Designing a minibinder against an arsenate reductase

How do you get a small protein to hold on to a surface that is only partly greasy? That is the problem at this site on an arsenate reductase from Flavobacteriaceae. Alanines, a tyrosine and a proline offer something to pack against, but they sit among glutamines, serines and charged groups that are perfectly content in water. A binder has to cover the one kind without stranding the other.

Here is the target: MGVIATNDREIKFYYSSVTSIGKQALAYVQASDKKIMEVDIAKTKVTGTQWAELANHLDLPLHKLIDTQHPDFIAAYGKDPDIEDPHDWLKLLGNCPQAFQRPILVNGHTAIQITSPSDVAAFLDTES

And here is our starting binder, 63 residues long: SPFSRAIERAIRKAIRRSLLSLMTSFEQKRDEARASGAGNGELADIYDRIFEILFSLFEAIPV

Modelled complex:
């Protein structure tokens, strides 16, 4: 018996189920015929190391993963929270998953932030 | 019967795909209205609301 290597890259989709854009983007993910691992950051603990890896794939600083202008974030932490350590910004997502307003699609070393739900279909279509 | 459930799932899948196609169209119309300047804010809001209604219909159809 040999191992038949299927070299398909796992596609990962990071979203928040408590956001409209997260739920809408998920609709496009679930309609796809591709195998996609769904990670709901409102229900699954994502570590600071995992967040840092995502930011690196996106070529973004960590704080760009958070929508600090979201009303629920401001209600909880104020408009200009006094956060000195960039990694502490990401701890706030554990308490305010509503601030995760830009879901992330990852395919190997390629990653994008979703700003419109249909961007999911466009990203997946380029994987022919 | 298992056969009837398979047909029902196929129909639901087709409807859900049609709703996503419509959602994509109205999302594009919204974005185009926003990009064309100040006079089109209400039109963009109408398209955004249509998108939200279509998504509500999508959510009402089980997998």
């Amino acid at each position: 018996m040999g191992v038949i290597a299927t070299n398909d890259r796992e596609i990962k989709f990071y979203y928040s189920s408590v956001t409209s854009i997260g739920k809408q983007a998920l609709a496009y993910v679930q309609a796809s015929d591709k195998k996609i691992m769904e990670v709901d950051i409102a229900k699954t603990k994502v570590t600071g190391t995992q967040w840092a890896e995502l930011a690196n794939h996106l070529d973004l600083p960590l704080h760009k993963l958070i929508d600090t202008q979201h009303p629920d974030f401001i209600a909880a932490y104020g408009k200009d929270p006094d956060i000195e350590d960039p990694h502490d910004w990401l701890k706030l997502l554990g308490n305010c998953p509503q601030a995760f307003q830009r879901p992330i699609l990852v395919n190997g070393h390629t990653a994008i932030q979703i700003t419109s739900p249909s961007d999911v279909a466009a990203f997946l279509d380029t994987e022919s | 019967s298992p056969f009837s459930r398979a047909i029902e799932r196929a129909i639901r899948k087709a409807i859900r795909r049609s709703l996503l196609s419509l959602m994509t169209s109205f999302e594009q119309k919204r974005d185009e209205a926003r990009a064309s300047g100040a006079g089109n804010g209400e039109l963009a809001d109408i398209y955004d609301r249509i998108f939200e209604i279509l998504f509500s219909l999508f959510e009402a159809i089980p997998v």

Whenever I speak of an effect on binding, I mean a computed prediction, and the structures are likewise modelled, with nothing measured.

The binder presents two helices. On the first, Arg17 forms a salt bridge with the target's Asp33, Leu20 rests against its Ala27 and Tyr28, Thr24 hydrogen-bonds to Tyr28, and Glu27 reaches Ser116 and Ser118. On the second, Phe51 lies against the target's Gln24 and Pro117, Phe55 against Lys23 and Gln24, and Phe58 against Ala27, while Glu52 hydrogen-bonds to Gln24. Every substitution is in the binder, and each variant is built from and compared with the best design so far, which I call the template.

We begin with Val63Arg, which looks, in the prediction, like a better binder than the template. Valine at the very end of the chain has no lasting contact with the target, whereas arginine lies against the target's Gln30. Presumably the longer, flexible side chain reaches a polar rim that valine cannot. Arg63 goes into the template.

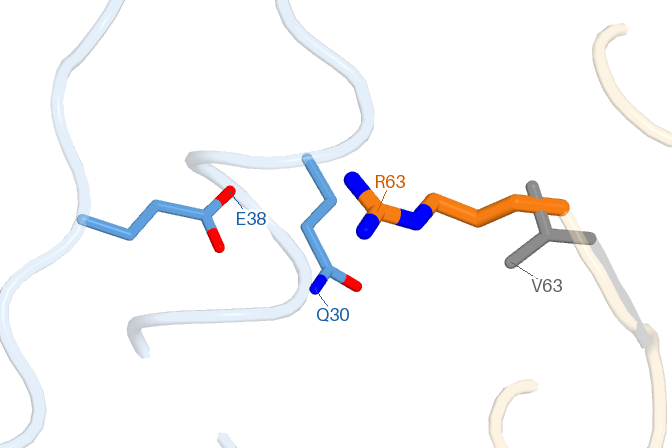
Val63Arg near the target's Gln30 and Glu38, with the old side chain in gray, the new one in orange and target residues in blue. Throughout, dashed lines are the polar contacts of just the one model drawn; the description keeps to bonds found in a majority of the models.

Against the target, the variant with Lys13Arg, Asn40Gly and Glu52Gln is predicted to perform on par with the template. Position 13 gives up a salt bridge to the target's Asp33, and position 40, in a loop, makes no steady contact either way. Gln52 keeps the hydrogen bond to the target's Gln24, so that bond seems not to need a charge. The binder's Glu27 also gains a hydrogen bond to Ser116. We keep the template.

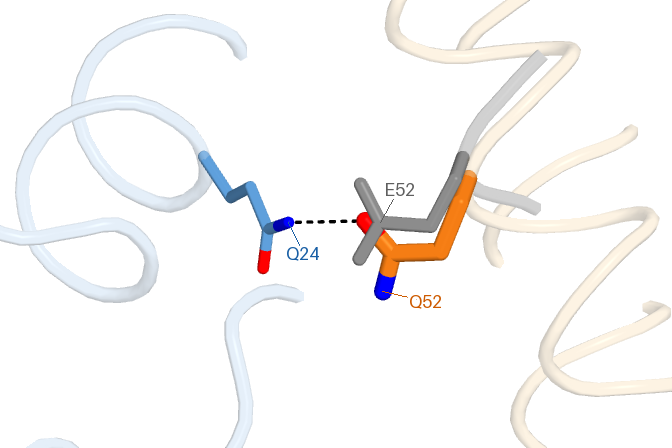
Glu52Gln beside the target's Gln24.

What Leu20Asn and Phe51Ile together do, basically, is sharply reduce predicted binding. The model no longer places the binder with any confidence. Leu20 covers the target's Ala27 and Tyr28, and Phe51 its Gln24 and Pro117, so we have disturbed the packing of both helices at once. This variant alone cannot tell us which matters, and we drop it.

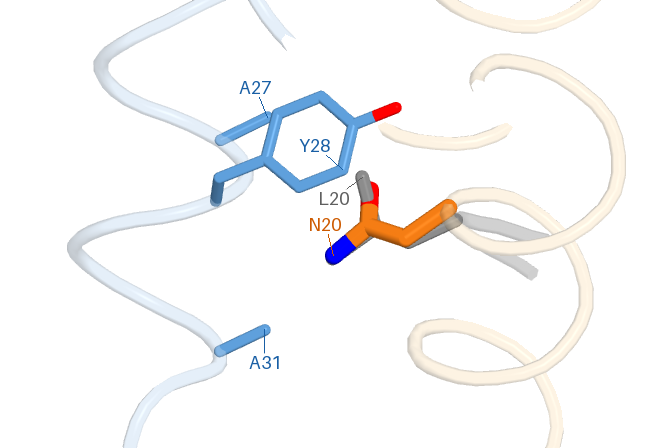
Leu20Asn with the target's Ala27, Tyr28 and Ala31.

The Phe55Asp variant looks like a far worse binder in the model, and we discard it too. In the template, the ring on the second helix spans the target's Lys23, Gln24 and Ala27; with aspartate, no reliable bound arrangement emerges. You might expect an acid to welcome a nearby lysine, but a short carboxylate offers little packing surface and is costly to pull out of water.

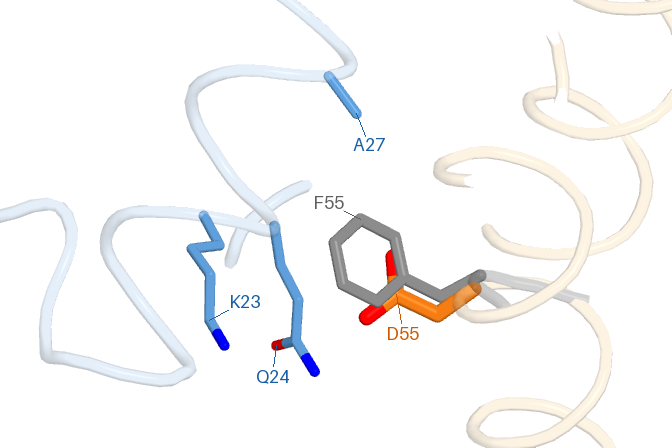
Phe55Asp, with the variant laid onto the earlier design's pose, beside the target's Lys23, Gln24 and Ala27.

Now Phe51Ile by itself, which is computed to perform on par with the template and is not kept. Isoleucine only grazes the target's Gln24 and loses Pro117, while the binder's Glu27 picks up a hydrogen bond to Ser116. So the ring seems dispensable here, and suspicion for the earlier collapse shifts to Leu20Asn.

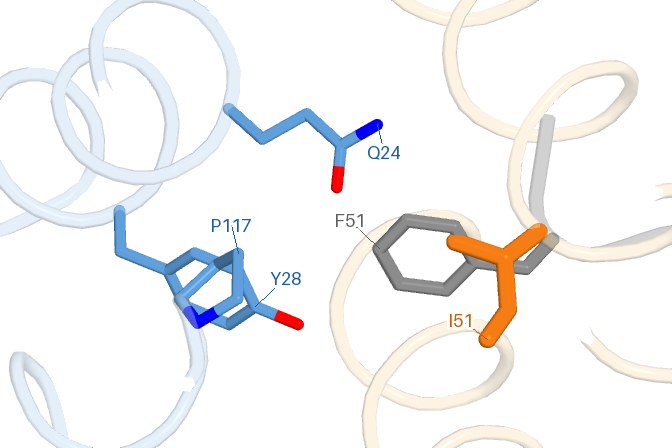
Phe51Ile with the target's Gln24, Tyr28 and Pro117.

What Phe58Tyr does is leave predicted binding as it was. Both rings sit on the target's Ala27 from the second helix, and the added hydroxyl finds no partner on the target. It apparently neither helps nor gets in the way, and the template keeps phenylalanine.

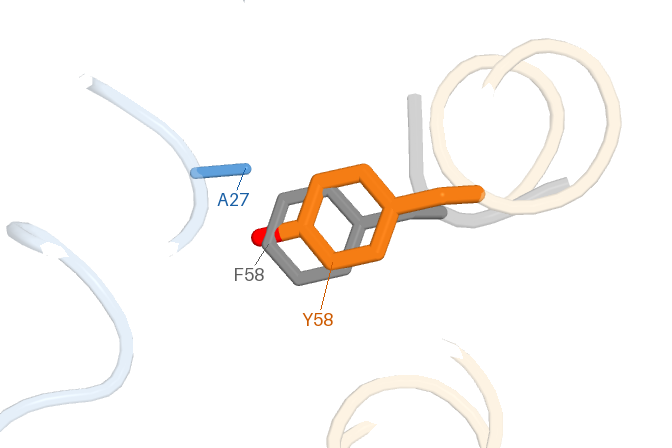
Phe58Tyr next to the target's Ala27.

The variant combining Leu20Asn, Glu59Ala and Arg63His looks, by computation, much worse than the template. It has no dependable placement on the target. We have replaced the leucine over the target's Ala27 and Tyr28, the glutamate that brushes Lys23, and the arginine against Gln30. Blame cannot be assigned cleanly, but both variants with Asn20 fall apart, which suggests that a polar amide suits this nonpolar patch poorly. The template stands.

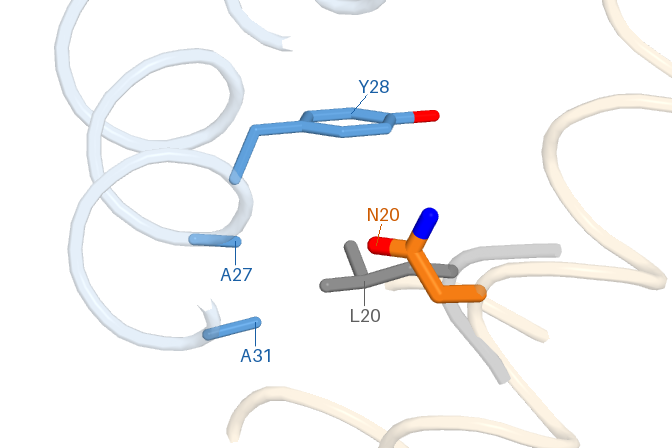
Leu20Asn, with the variant overlaid on the earlier design's pose, near the target's Ala27, Tyr28 and Ala31.

Against the target, the Leu20Val variant is predicted to perform better than the template. Valine still covers the target's Ala27 and Tyr28 and adds Ala31, although leucine's backbone hydrogen bond with Tyr28 is not seen in this model. Nearby, the binder's Arg16 gains a hydrogen bond to Gln30, and its Arg17 settles against Ala31. My reading is that a smaller side chain that stays hydrophobic lets the first helix sit more snugly. We carry Val20 forward.

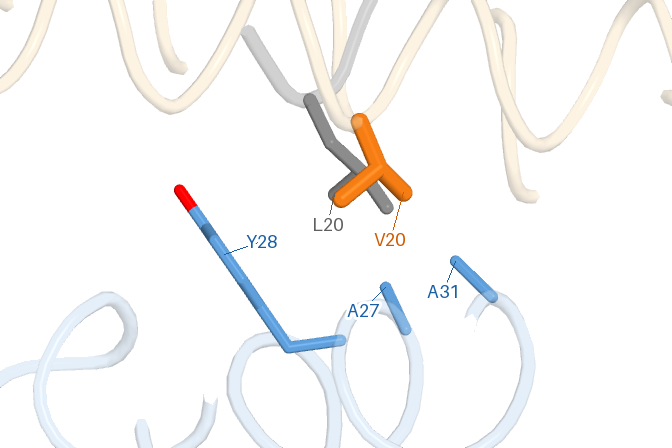
Leu20Val among the target's Ala27, Tyr28 and Ala31.

What Arg16Gln, Glu59Tyr and Arg63Leu do as a set is greatly reduce expected binding. The binder shifts, and none of the new side chains holds a contact. Gone are Arg16's hydrogen bond to the target's Gln30, Glu59's light touch on Lys23, and Arg63's contact with Gln30, along with the salt bridge it makes to Glu38 in this template. Arg17 also leaves Ala31. Losing these polar holds on the rim together may be the trouble, and we keep none of the substitutions.

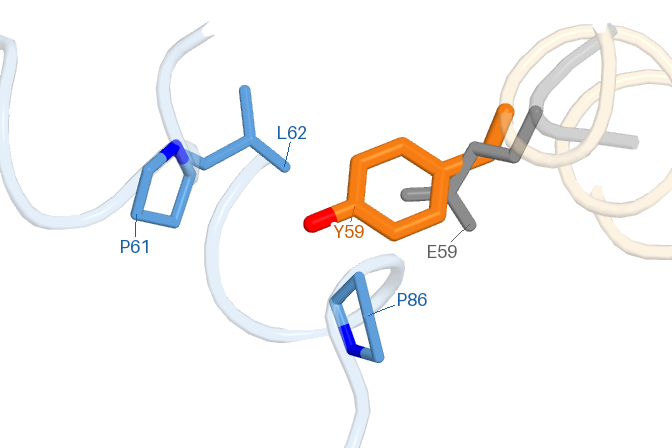
Glu59Tyr, with the old binder laid onto the new pose, and the target's Pro61, Leu62 and Pro86.

The Arg17Lys and Asp31Asn variant looks like a better binder in the calculation, and becomes the template. Lysine retains the packing against the target's Ala31 and the salt bridge to Asp33, but drops arginine's hydrogen bond to the Ala31 backbone. The binder's own position 31, further along the first helix, has no steady contact before or after. The contacts do not explain the gain, and neither substitution can claim it alone.

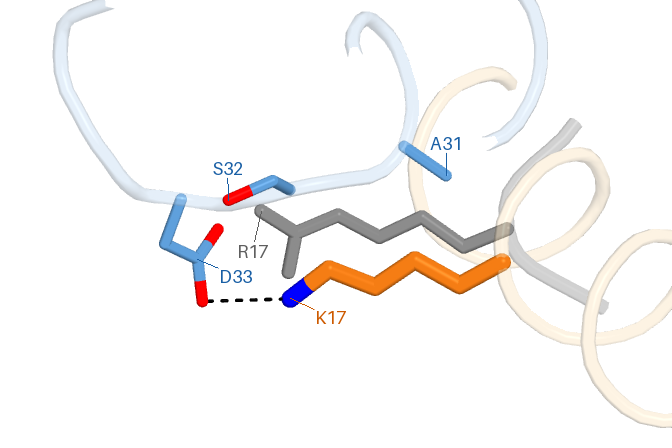
Arg17Lys with the target's Ala31, Ser32 and Asp33.

Against the target, Glu27Asp is modelled to perform on par with the template. Glutamate hydrogen-bonds to the target's Ser118; the shorter aspartate engages both Ser116 and Ser118 and packs against the latter. The binder's Arg30 and Asn31 also bond to Ser116, and Thr24 meets Ser118. But back along the helix, Arg16 lets go of Gln30, Lys17 of Ala31 and Val20 of Ala27. It seems one end gains what the other loses, so Glu27 stays.

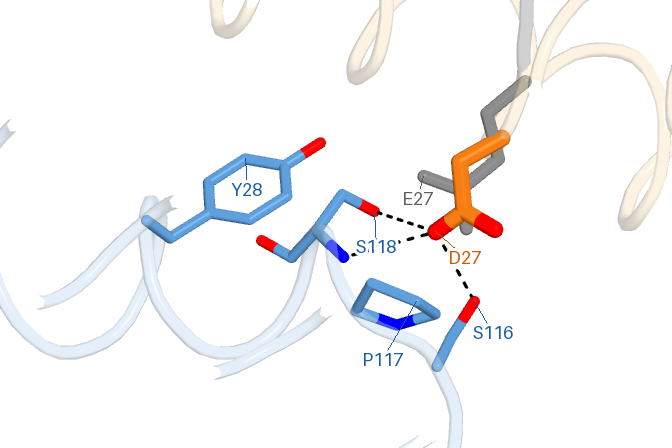
Glu27Asp near the target's Tyr28, Ser116, Pro117 and Ser118.

What Phe51Trp does, basically, is cut predicted binding drastically. Phenylalanine fits against the target's Gln24 and Pro117, but with tryptophan the model cannot settle on a complex. Since the smaller isoleucine is tolerated, the likely explanation is that the double ring has no room. We keep Phe51.

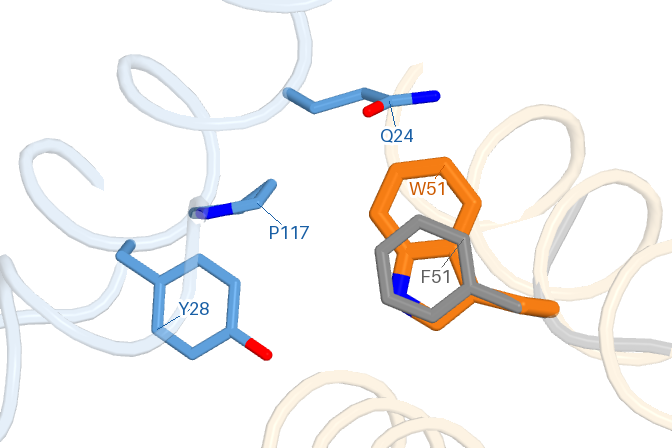
Phe51Trp, with the variant laid onto the earlier design's pose, beside the target's Gln24, Tyr28 and Pro117.

The Phe55Leu and Glu59Lys variant looks far worse than the template in the prediction, and is dropped. Again there is no trustworthy bound structure. Leucine is hydrophobic but may not cover the target's Lys23, Gln24 and Ala27 as a flat ring does, and Lys59 puts a positive charge where glutamate brushes Lys23. Either could hurt, though the first fits what we see with aspartate at position 55.

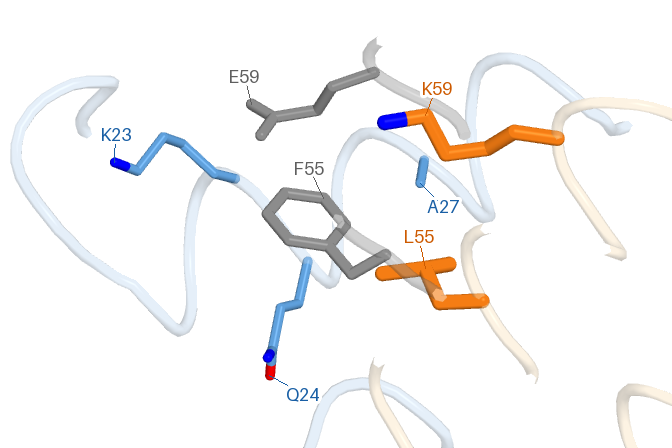
Phe55Leu and Glu59Lys with the target's Lys23, Gln24 and Ala27.

Against the target, the Phe58Arg variant is computed to perform much worse than the template. Arginine still touches the target's Ala27 and even hydrogen-bonds to Gln30, while the binder's Glu27 gains contacts with Tyr28 and Ser118. Yet Lys13 loses its salt bridge to Asp33, and Arg63 loses both Gln30 and Glu38. Given that tyrosine is tolerated, this spot probably wants a ring, and a new charge may crowd out Arg63. Phe58 stays.

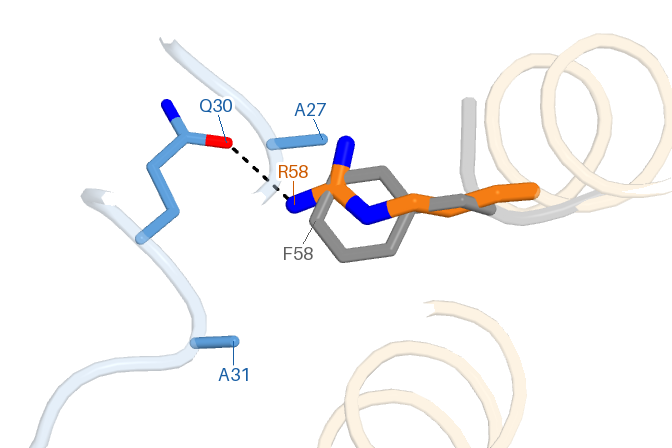
Phe58Arg with the target's Ala27, Gln30 and Ala31.

What Lys17Pro and Glu27Leu do together is leave expected binding about where it was. Proline, an awkward residue within a helix, abandons the target's Ala31 and Asp33. Leucine trades the hydrogen bond to Ser118 for packing against Gln24 and Tyr28. The binder shifts: Val20 moves from Ala27 and Tyr28 to Gln30, Met23 and Thr24 take over Ala27, and Lys13 loses Asp33. New packing perhaps offsets the lost polar contacts, and we stay with the template.

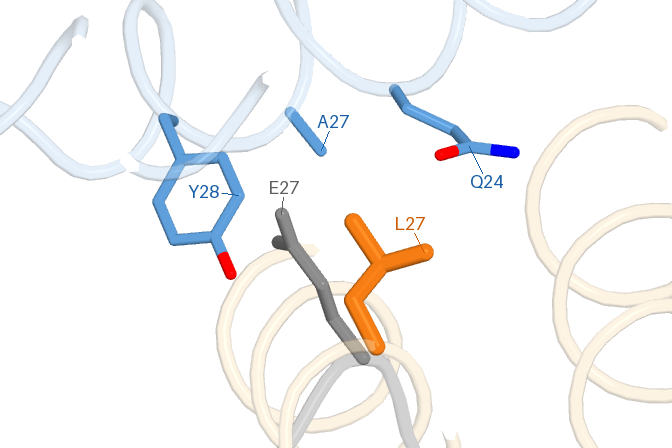
Glu27Leu, with the old binder overlaid on the new pose, near the target's Gln24, Ala27 and Tyr28.

The variant with Glu8Gln, Ala14Glu and Leu19Tyr looks like a better binder in the model, and we adopt all three. These first-helix positions make no steady contact with the target, before or after. Their neighbors move instead. Lys13 swaps its salt bridge to the target's Asp33 for hydrogen bonds to the backbone of Gln30 and Ser32, Arg16 goes from Gln30 to Ala31, and Arg63 leaves Gln30. The effect is presumably indirect, and I cannot credit any one substitution.

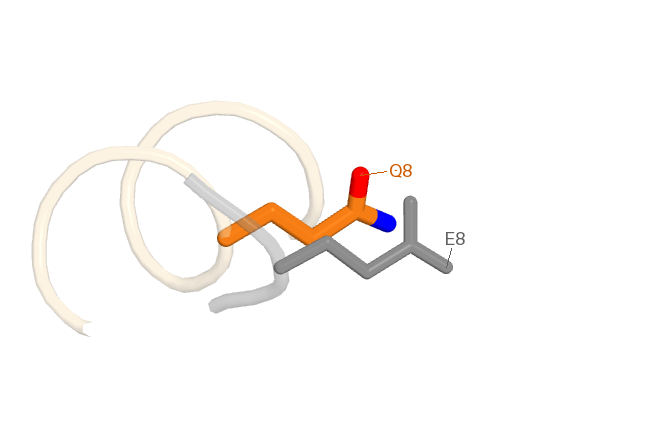
Glu8Gln, with no target residue close enough to be drawn.

Against the target, the Gly41Ala variant is predicted to perform on par with the template. Alanine generally favors a helix more than glycine does, but neither residue at this second-helix position engages the target, and we leave the glycine.

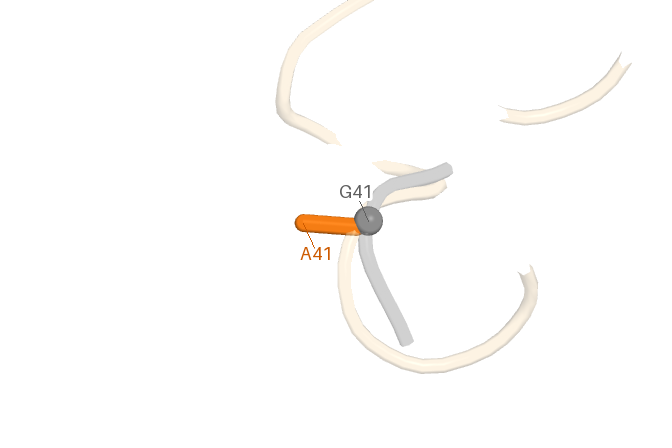
Gly41Ala, with no target residue near enough to show.

The best design overall therefore carries Glu8Gln, Ala14Glu, Arg17Lys, Leu19Tyr, Leu20Val, Asp31Asn and Val63Arg. It is predicted to bind far better than the starting design, and its interface is modelled with confidence.

Here is its sequence: SPFSRAIQRAIRKEIRKSYVSLMTSFEQKRNEARASGAGNGELADIYDRIFEILFSLFEAIPR

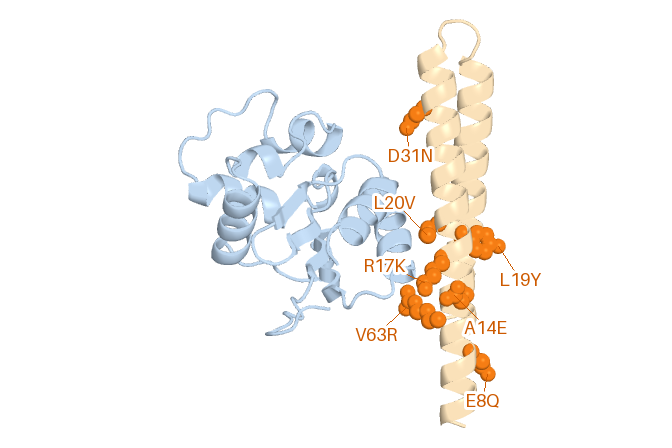
The whole final complex, with the target in pale blue, the binder in pale orange and side chains that differ from the start as orange spheres.

So what does this target want? The predictions favor nonpolar cover for the helix running from its Lys23 to Ala31. On the binder, that means a compact hydrophobic residue at position 20, valine over leucine, against the target's Ala27, Tyr28 and Ala31, with Met23 and Thr24 also engaging Tyr28. It means phenylalanine at 55, phenylalanine or tyrosine at 58, and a moderately sized hydrophobe at 51.

Around that core, they favor long, basic side chains at binder positions 13, 16 and 17, facing the target's Gln30 to Asp33. Arginine at 63 helps when introduced, though its Gln30 contact does not persist. Positions 27 and 52 supply hydrogen bonds to the target's Ser118 and Gln24 and appear more forgiving.

What the predictions disfavor is tryptophan at 51, a charge at 55 or 58, probably asparagine at 20, and stripping the rim of several polar contacts at once. An extra hydrogen bond is no reason, by itself, to give up a well-placed ring.